The target is adenylate kinase from unclassified Candidatus Saccharibacteria.

Target sequence: MQNIIWVFGMSAVGKDTFCRYMLDKPSSELLTKLNLTAKKISFSDLSLITGTYTGDPAVNDRLGIPQEVESLLRNNDAVLIKWQYIDMSMGIFEQVSKTNPHAQISIILLRADDPIVASRLLNKKWWQRMHAQDDPNQNVQLEKKMVQDEMEKLKDAYPVTIVDSKPDYNFT

Starting binder: PSREEQVLDEQERRLNAGVARVKANPGNPKAVMAEALAELRAFALELIDGGYLTSDDMDQFLLLARRRAS

The predicted pose of the binder on its target:
Amino acid sequence: MQNIIWVFGMSAVGKDTFCRYMLDKPSSELLTKLNLTAKKISFSDLSLITGTYTGDPAVNDRLGIPQEVESLLRNNDAVLIKWQYIDMSMGIFEQVSKTNPHAQISIILLRADDPIVASRLLNKKWWQRMHAQDDPNQNVQLEKKMVQDEMEKLKDAYPVTIVDSKPDYNFT
Amino acid sequence: PSREEQVLDEQERRLNAGVARVKANPGNPKAVMAEALAELRAFALELIDGGYLTSDDMDQFLLLARRRAS
């Protein structure tokens, strides 16, 4: 069974670290929570190629996004695709689904405590430069709201599993 | 200015230019946004290759551009 897994989460929640964790040695408890109990599930990760996609299907096609997912699924049981809370998720999910009609689609929503996320953002020089007049806690609340709104749109169409990102990048 | 400050200046300049381009084209906002974001992404990938950004930083940069252009 082929799986397309969208990894959602606000900025600085640990999406890159999570994807590396899944590629290396995910716990049996987490695999059970995700309904991925096959003894040897191989994962691939698209996050380094795409980052945040556009909401325009023509641009996504020009970038080769659906074709890259198809290619990764030829050699792996699952593709992890990092995605942020932009309001075009349904379009890209449908576009990728059409080119991969036998794959199951699911969502992992990564969460972390607000102070952890705020602290991580404050350690970023470019973030401080671009948000010099902003309260990092306000930005966390804004992004949290945007993710929540996007999840409300998606939760009836796709199964969602919530995964907590701990301060030491322990995922449960 | 240091090399890191030069990179931050260029990053900010490109961000502002992309935002301005989107705002100047209200009759075709989704297509212009998509093109602006694609250009910012290409630049951010160069910065990742140069060691100035991580992939998470690129995601945040593109999100900021989208929010300011909206």

Nothing here was measured experimentally; all structures and binding effects are computational predictions.

## Mutant 1

Changing the binder's glutamate 4 to aspartate gives predicted binding weaker than that of the running best, currently the starting design. Glu4, in helix 1, forms a salt bridge with the target's Lys125. Aspartate keeps the charge but is one carbon shorter, so it may not reach, though the mutant has no reliable pose to confirm this.

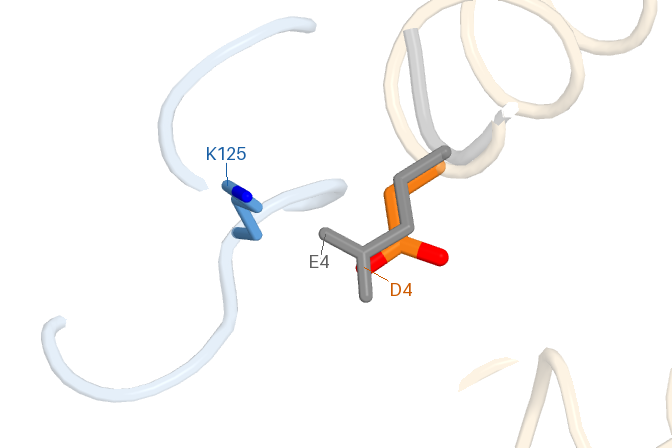
Glutamate 4 to aspartate, overlaid on the earlier pose near Lys125, with the old side chain gray, the new one orange and target residues blue. These views use one predicted model apiece and draw its polar contacts as dashes; the discussion ignores those that don't recur across predictions.

## Mutant 2

With leucine 8 to glutamate and arginine 67 to tryptophan, the predicted interface is far worse than the running best's. Leu8 packs against the target's Lys125 and Trp126. Arg67, in helix 3, hydrogen-bonds to target Asn139, pairs with Glu143 and rests on Met146. The mutant cannot be placed confidently, and either the lost hydrophobic packing or the lost positive charge could be responsible.

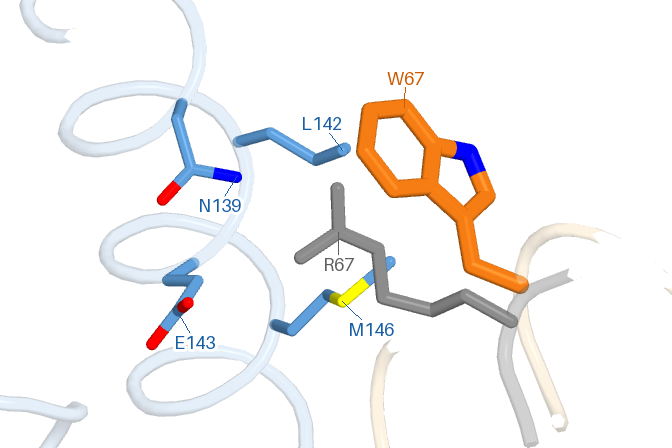
Arginine 67 to tryptophan, with target Asn139, Leu142, Glu143 and Met146.

## Mutant 3

Alanine 31 to aspartate, phenylalanine 61 to tyrosine and arginine 68 to tyrosine give a binder expected to be much looser than the running best. Ala31 only grazes the target's Asp56, and Phe61 its Trp126, while Arg68 hydrogen-bonds to the backbone of target Met130. Like-charge repulsion at position 31 or loss of that bond could hurt, but the uncertain pose leaves the cause open.

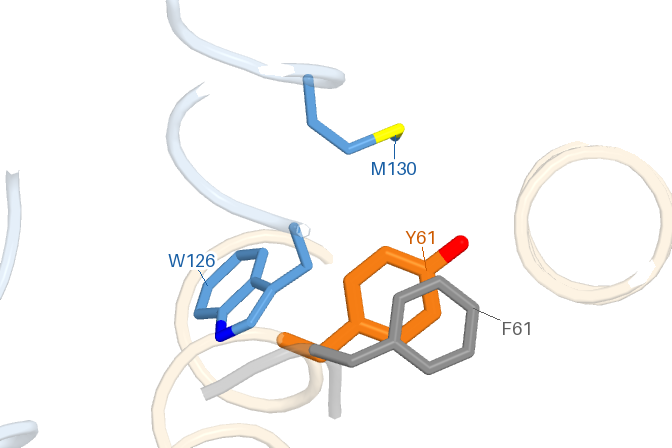
Phenylalanine 61 to tyrosine, with target Trp126 and Met130.

## Mutant 4

Arginine 68 to glutamate, alone, is predicted to reduce affinity sharply relative to the running best. No dependable pose emerges. Glutamate cannot donate arginine's hydrogen bond to the target's Met130 backbone, and it reverses the charge, so this position probably needs a donor, a positive charge or both.

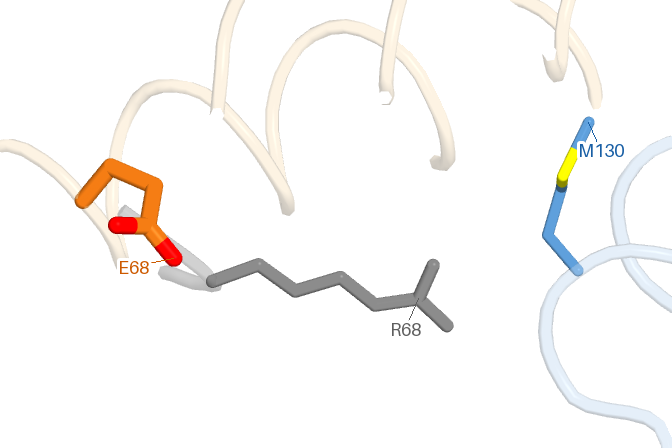
Arginine 68 to glutamate, overlaid on the earlier pose beside target Met130.

## Mutant 5

For leucine 63 to glutamate, modelled binding is far stronger, and this becomes the running best. Leu63, in helix 3, packs on the target's Glu143, whereas Glu63 only brushes its Gln84 and Met146.

Elsewhere, binder Asp56 gains a salt bridge to target Lys82, Leu15 packs on target Met130, and Arg41 on target Gly51. Binder Ala34 leaves target Asp56 and Val59, and Gln60 leaves target Lys124. The benefit may come from this resettling, since the glutamate itself touches so little.

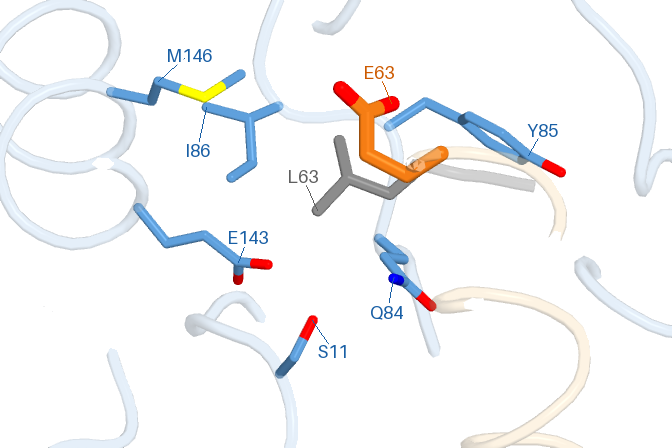
Leucine 63 to glutamate, with target Ser11, Gln84, Tyr85, Ile86, Glu143 and Met146.

## Mutant 6

Glutamate 5 to methionine, glutamate 12 to aspartate and leucine 53 to phenylalanine give a computed interface far worse than the running best's. Met5 loses Glu5's salt bridge to the target's Arg129. Asp12 keeps its own bridge to that arginine but no longer packs against it, and Phe53, in a loop, sits on target Trp126 as leucine did.

Binder Leu8 and Leu15 also lose their packing on target Lys125 and Met130, respectively. This suggests that helix 1 loosens, although no single replacement can be blamed.

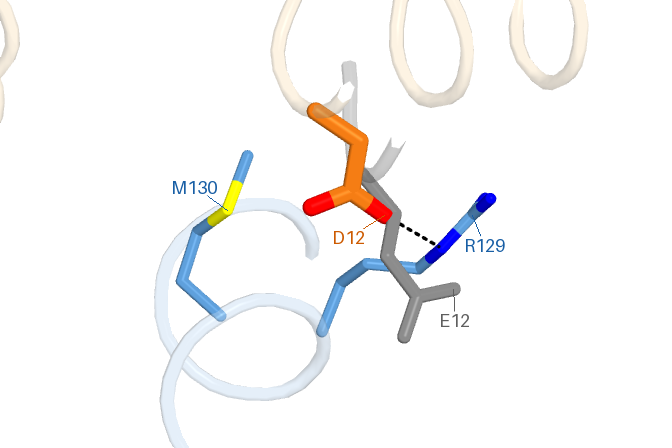
Glutamate 12 to aspartate, with target Arg129 and Met130.

## Mutant 7

With arginine 3 to proline, glycine 18 to alanine and glutamine 60 to serine, the binder is predicted to be tighter and becomes the running best. Positions 3 and 18 make no lasting target contact before or after. Gln60 packs on the target's Ser11 and Trp126; the smaller Ser60 keeps the tryptophan contact and hydrogen-bonds to Ser11, while binder Asp59 loses its packing on target Gln84.

The new bond may help, but so may a steadier helix 1, since alanine favors helices more than glycine does.

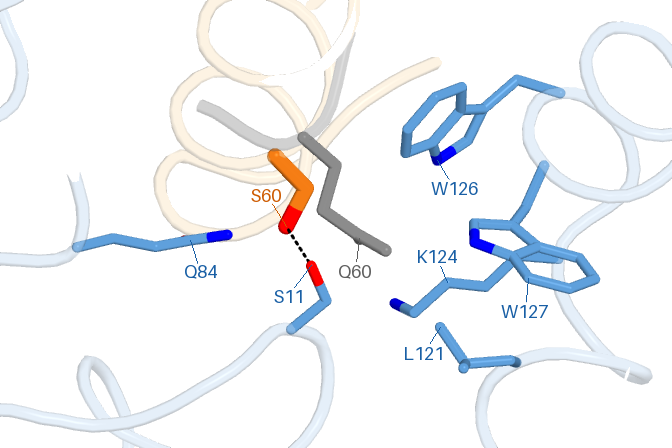
Glutamine 60 to serine, with target Ser11, Gln84, Leu121, Lys124, Trp126 and Trp127.

## Mutant 8

Together, glutamate 12 to aspartate, aspartate 56 to asparagine and aspartate 59 to tyrosine greatly reduce predicted affinity compared with the running best. Asp56 and Asp59, early in helix 3, both form salt bridges with the target's Lys82, and Asp56 also hydrogen-bonds to the backbone of target Lys15 and Asp16. Neutralizing both is a plausible cause, but Glu12, a partner of target Arg129, is shortened too, and the mutant's pose is unresolved.

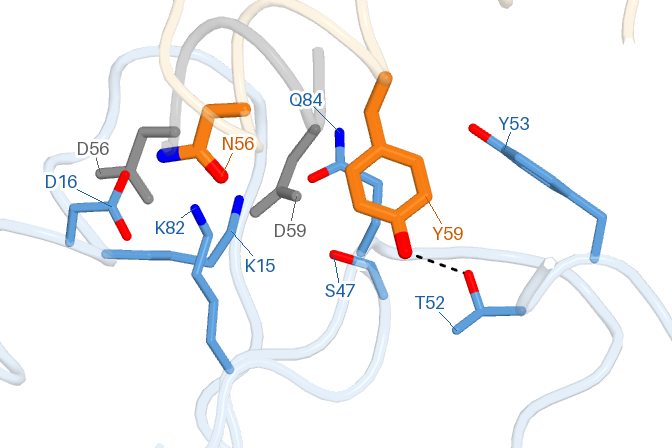
Aspartate 59 to tyrosine and aspartate 56 to asparagine, with target residues including Lys15, Asp16 and Lys82.

## Mutant 9

The arginine 68 to phenylalanine mutant has far weaker predicted binding than the running best. By now Arg68 pairs with the target's Asp134 as well as bonding to its Met130 backbone. A phenyl ring can do neither, and no trustworthy pose results. Like glutamate and tyrosine, it lacks the positively charged donor that this site seems to prefer.

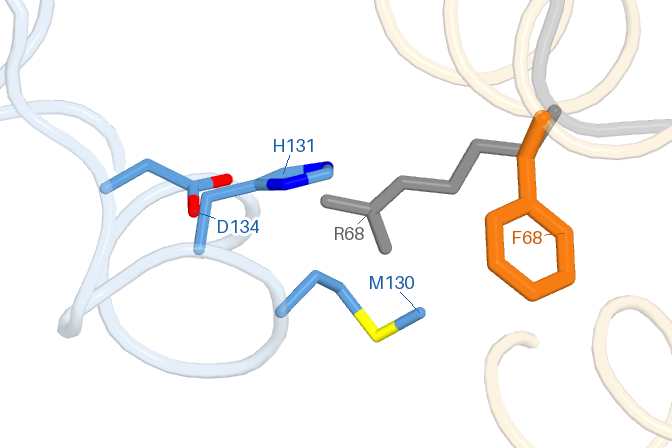
Arginine 68 to phenylalanine, with target Met130, His131 and Asp134.

## Mutant 10

Alanine 42 to glutamate with glutamate 63 to leucine gives a better predicted interface, making this the running best. Position 42, in helix 2, has no persistent target contact either way. Glu63, by now resting on the target's Tyr85, gives way to a leucine that packs on its Glu143 again, and binder Met58 gains packing on target Ser47.

This undoes the replacement in mutant 5, and the contacts do not explain why both steps come out ahead. The surrounding sequence may matter, or Glu42 may contribute indirectly.

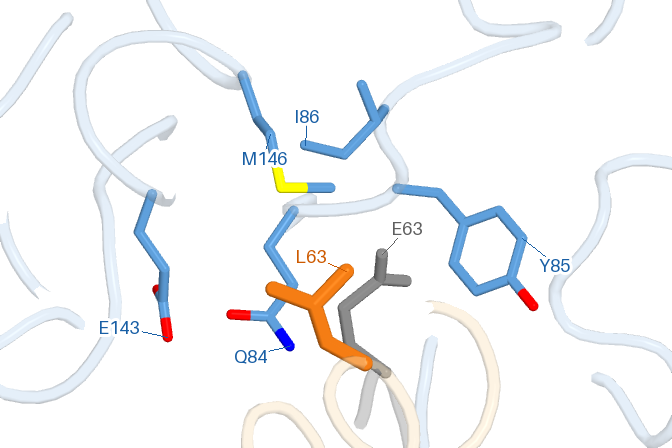
Glutamate 63 to leucine, with target Gln84, Tyr85, Ile86, Glu143 and Met146.

## Mutant 11

Arginine 66 to aspartate is expected to leave the binder much looser than the running best. Arg66, in helix 3, forms a salt bridge with the target's Asp87, whereas Asp66 only packs on its Tyr53. Binder Arg41 and Ser55 also lose hydrogen bonds to the target's Leu48 backbone and Asp45, respectively. The charge reversal probably disturbs the fit well beyond its own position.

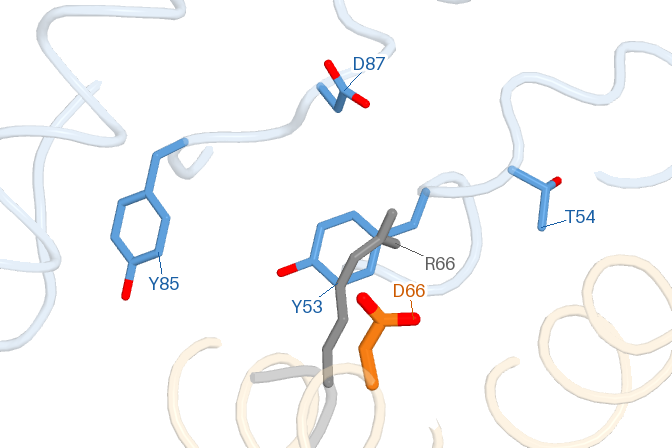
Arginine 66 to aspartate, with target Tyr53, Thr54, Tyr85 and Asp87.

## Mutant 12

Methionine 58 to phenylalanine is predicted to cost a great deal of affinity against the running best. Met58, in helix 3, lies on the target's Ser47 and Leu48, but Phe58 merely skims its Tyr85. Binder Asp59 loses its bridge to target Lys82, and Arg41 its bond to the target's Leu48 backbone. A rigid ring apparently fits poorly where a flexible chain can settle.

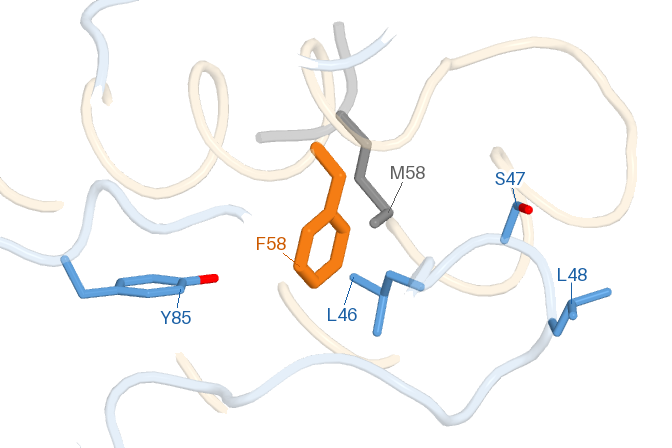
Methionine 58 to phenylalanine, with target Leu46, Ser47, Leu48 and Tyr85.

## Mutant 13

For glutamate 12 to leucine, serine 55 to tryptophan and aspartate 57 to tryptophan, computed binding is far weaker than that of the running best. Glu12 pairs with the target's Arg129, Ser55 hydrogen-bonds to its Asp45 and Lys82, and Asp57 pairs with its Lys124 while bonding to Trp126. Large hydrophobic side chains probably suit these polar sites badly, though the mutant cannot be positioned reliably and the effects cannot be separated.

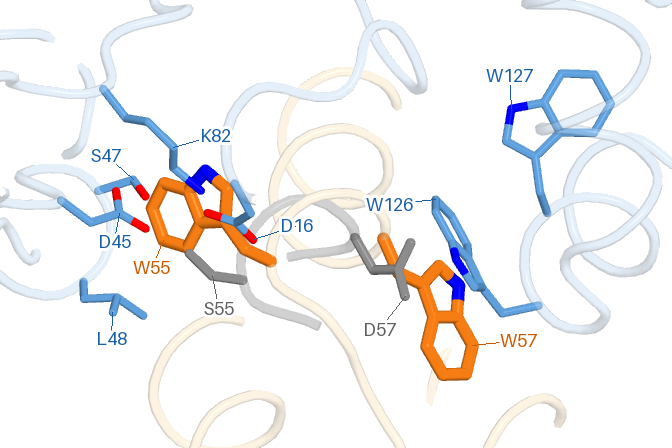
Serine 55 and aspartate 57 to tryptophan, overlaid on the earlier pose, with target residues including Asp45, Lys82 and Trp126.

## Mutant 14

With leucine 37 to valine and serine 55 to isoleucine, the modelled interface is far worse than the running best's. In helix 2, Val37 loses leucine's faint contact with the target's Gly51. Ile55 trades serine's hydrogen bonds to target Asp45 and Lys82 for packing on Ser47 and Leu48, and binder Asp56 loses its backbone bond to target Asp16. The missing hydroxyl is the likelier cause, though it is not tested alone.

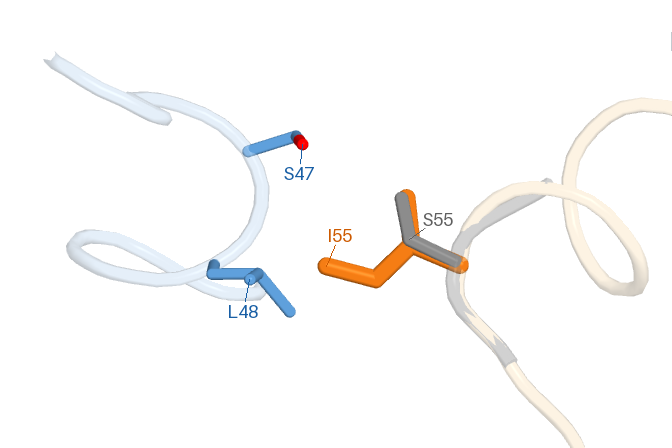
Serine 55 to isoleucine, with the old binder overlaid on the new pose beside target Ser47 and Leu48.

## Mutant 15

Glutamate 5 to proline, glutamate 12 to glutamine and aspartate 56 to glycine give a binder predicted to be much looser than the running best. Glu5 and Glu12 both pair with the target's Arg129, and Asp56 engages its Lys15, Asp16 and Lys82. All these charges disappear, and proline and glycine may also destabilize the helices. With no convincing pose, these explanations remain tentative.

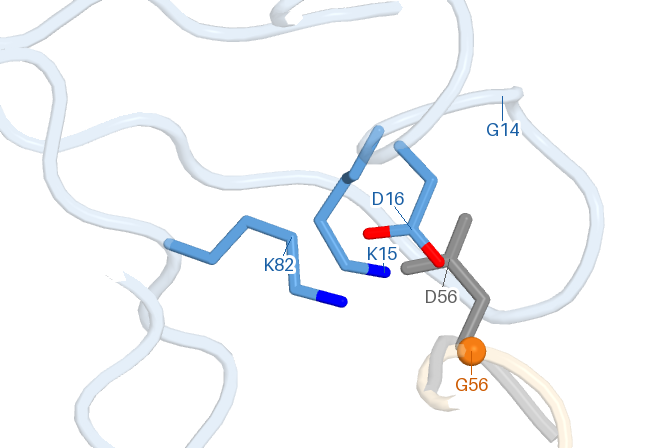
Aspartate 56 to glycine, overlaid on the earlier pose, with target Gly14, Lys15, Asp16 and Lys82.

## What the predictions favor

The best design overall is mutant 10, predicted to bind far better than the start, with a confidently modelled interface. It carries arginine 3 to proline, glycine 18 to alanine, alanine 42 to glutamate and glutamine 60 to serine, with leucine restored at 63.

Final binder: PSPEEQVLDEQERRLNAAVARVKANPGNPKAVMAEALAELREFALELIDGGYLTSDDMDSFLLLARRRAS

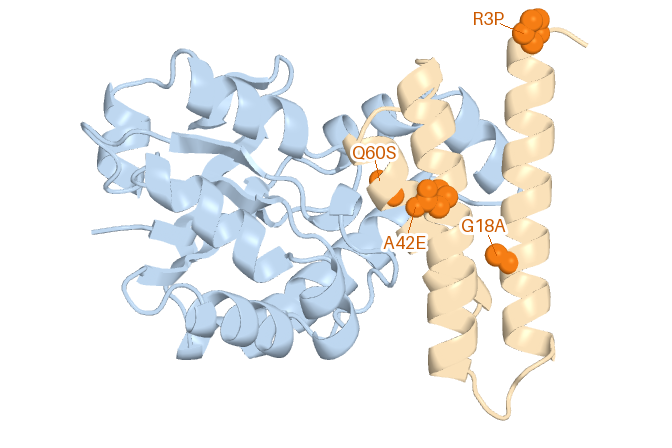
The final complex, with the target pale blue, the binder pale orange and side chains that differ from the start as orange spheres.

The predictions favor acidic residues facing the target's basic ones: binder Glu5, Asp9 and Glu12 at Arg129, Asp56 and Asp59 at Lys82, and Asp57 at Lys124. Small hydroxyl side chains fit nearby, with binder Ser55 bonding to target Asp45 and Lys82, and Ser60 to target Ser11. Much of this evidence comes from combined replacements.

Single replacements give firmer support for binder Arg66 opposite target Asp87, Arg68 at target Met130 and Asp134, and flexible Met58 on target Ser47 and Leu48. Binder Arg41 bonds to the target backbone from Ser47 to Ile49, and Arg67 to target Asn139. Hydrophobic Leu8, Leu53 and Phe61 cover the target's Trp126, and Leu15 and Leu64 its Met130. Position 63 accepts leucine or glutamate, depending on context.

The changes to avoid are shortening Glu4, stripping the acids that face Arg129 and Lys82, reversing the charge at 66 or 68, and putting bulky hydrophobic side chains at 55 or phenylalanine at 58 or 68.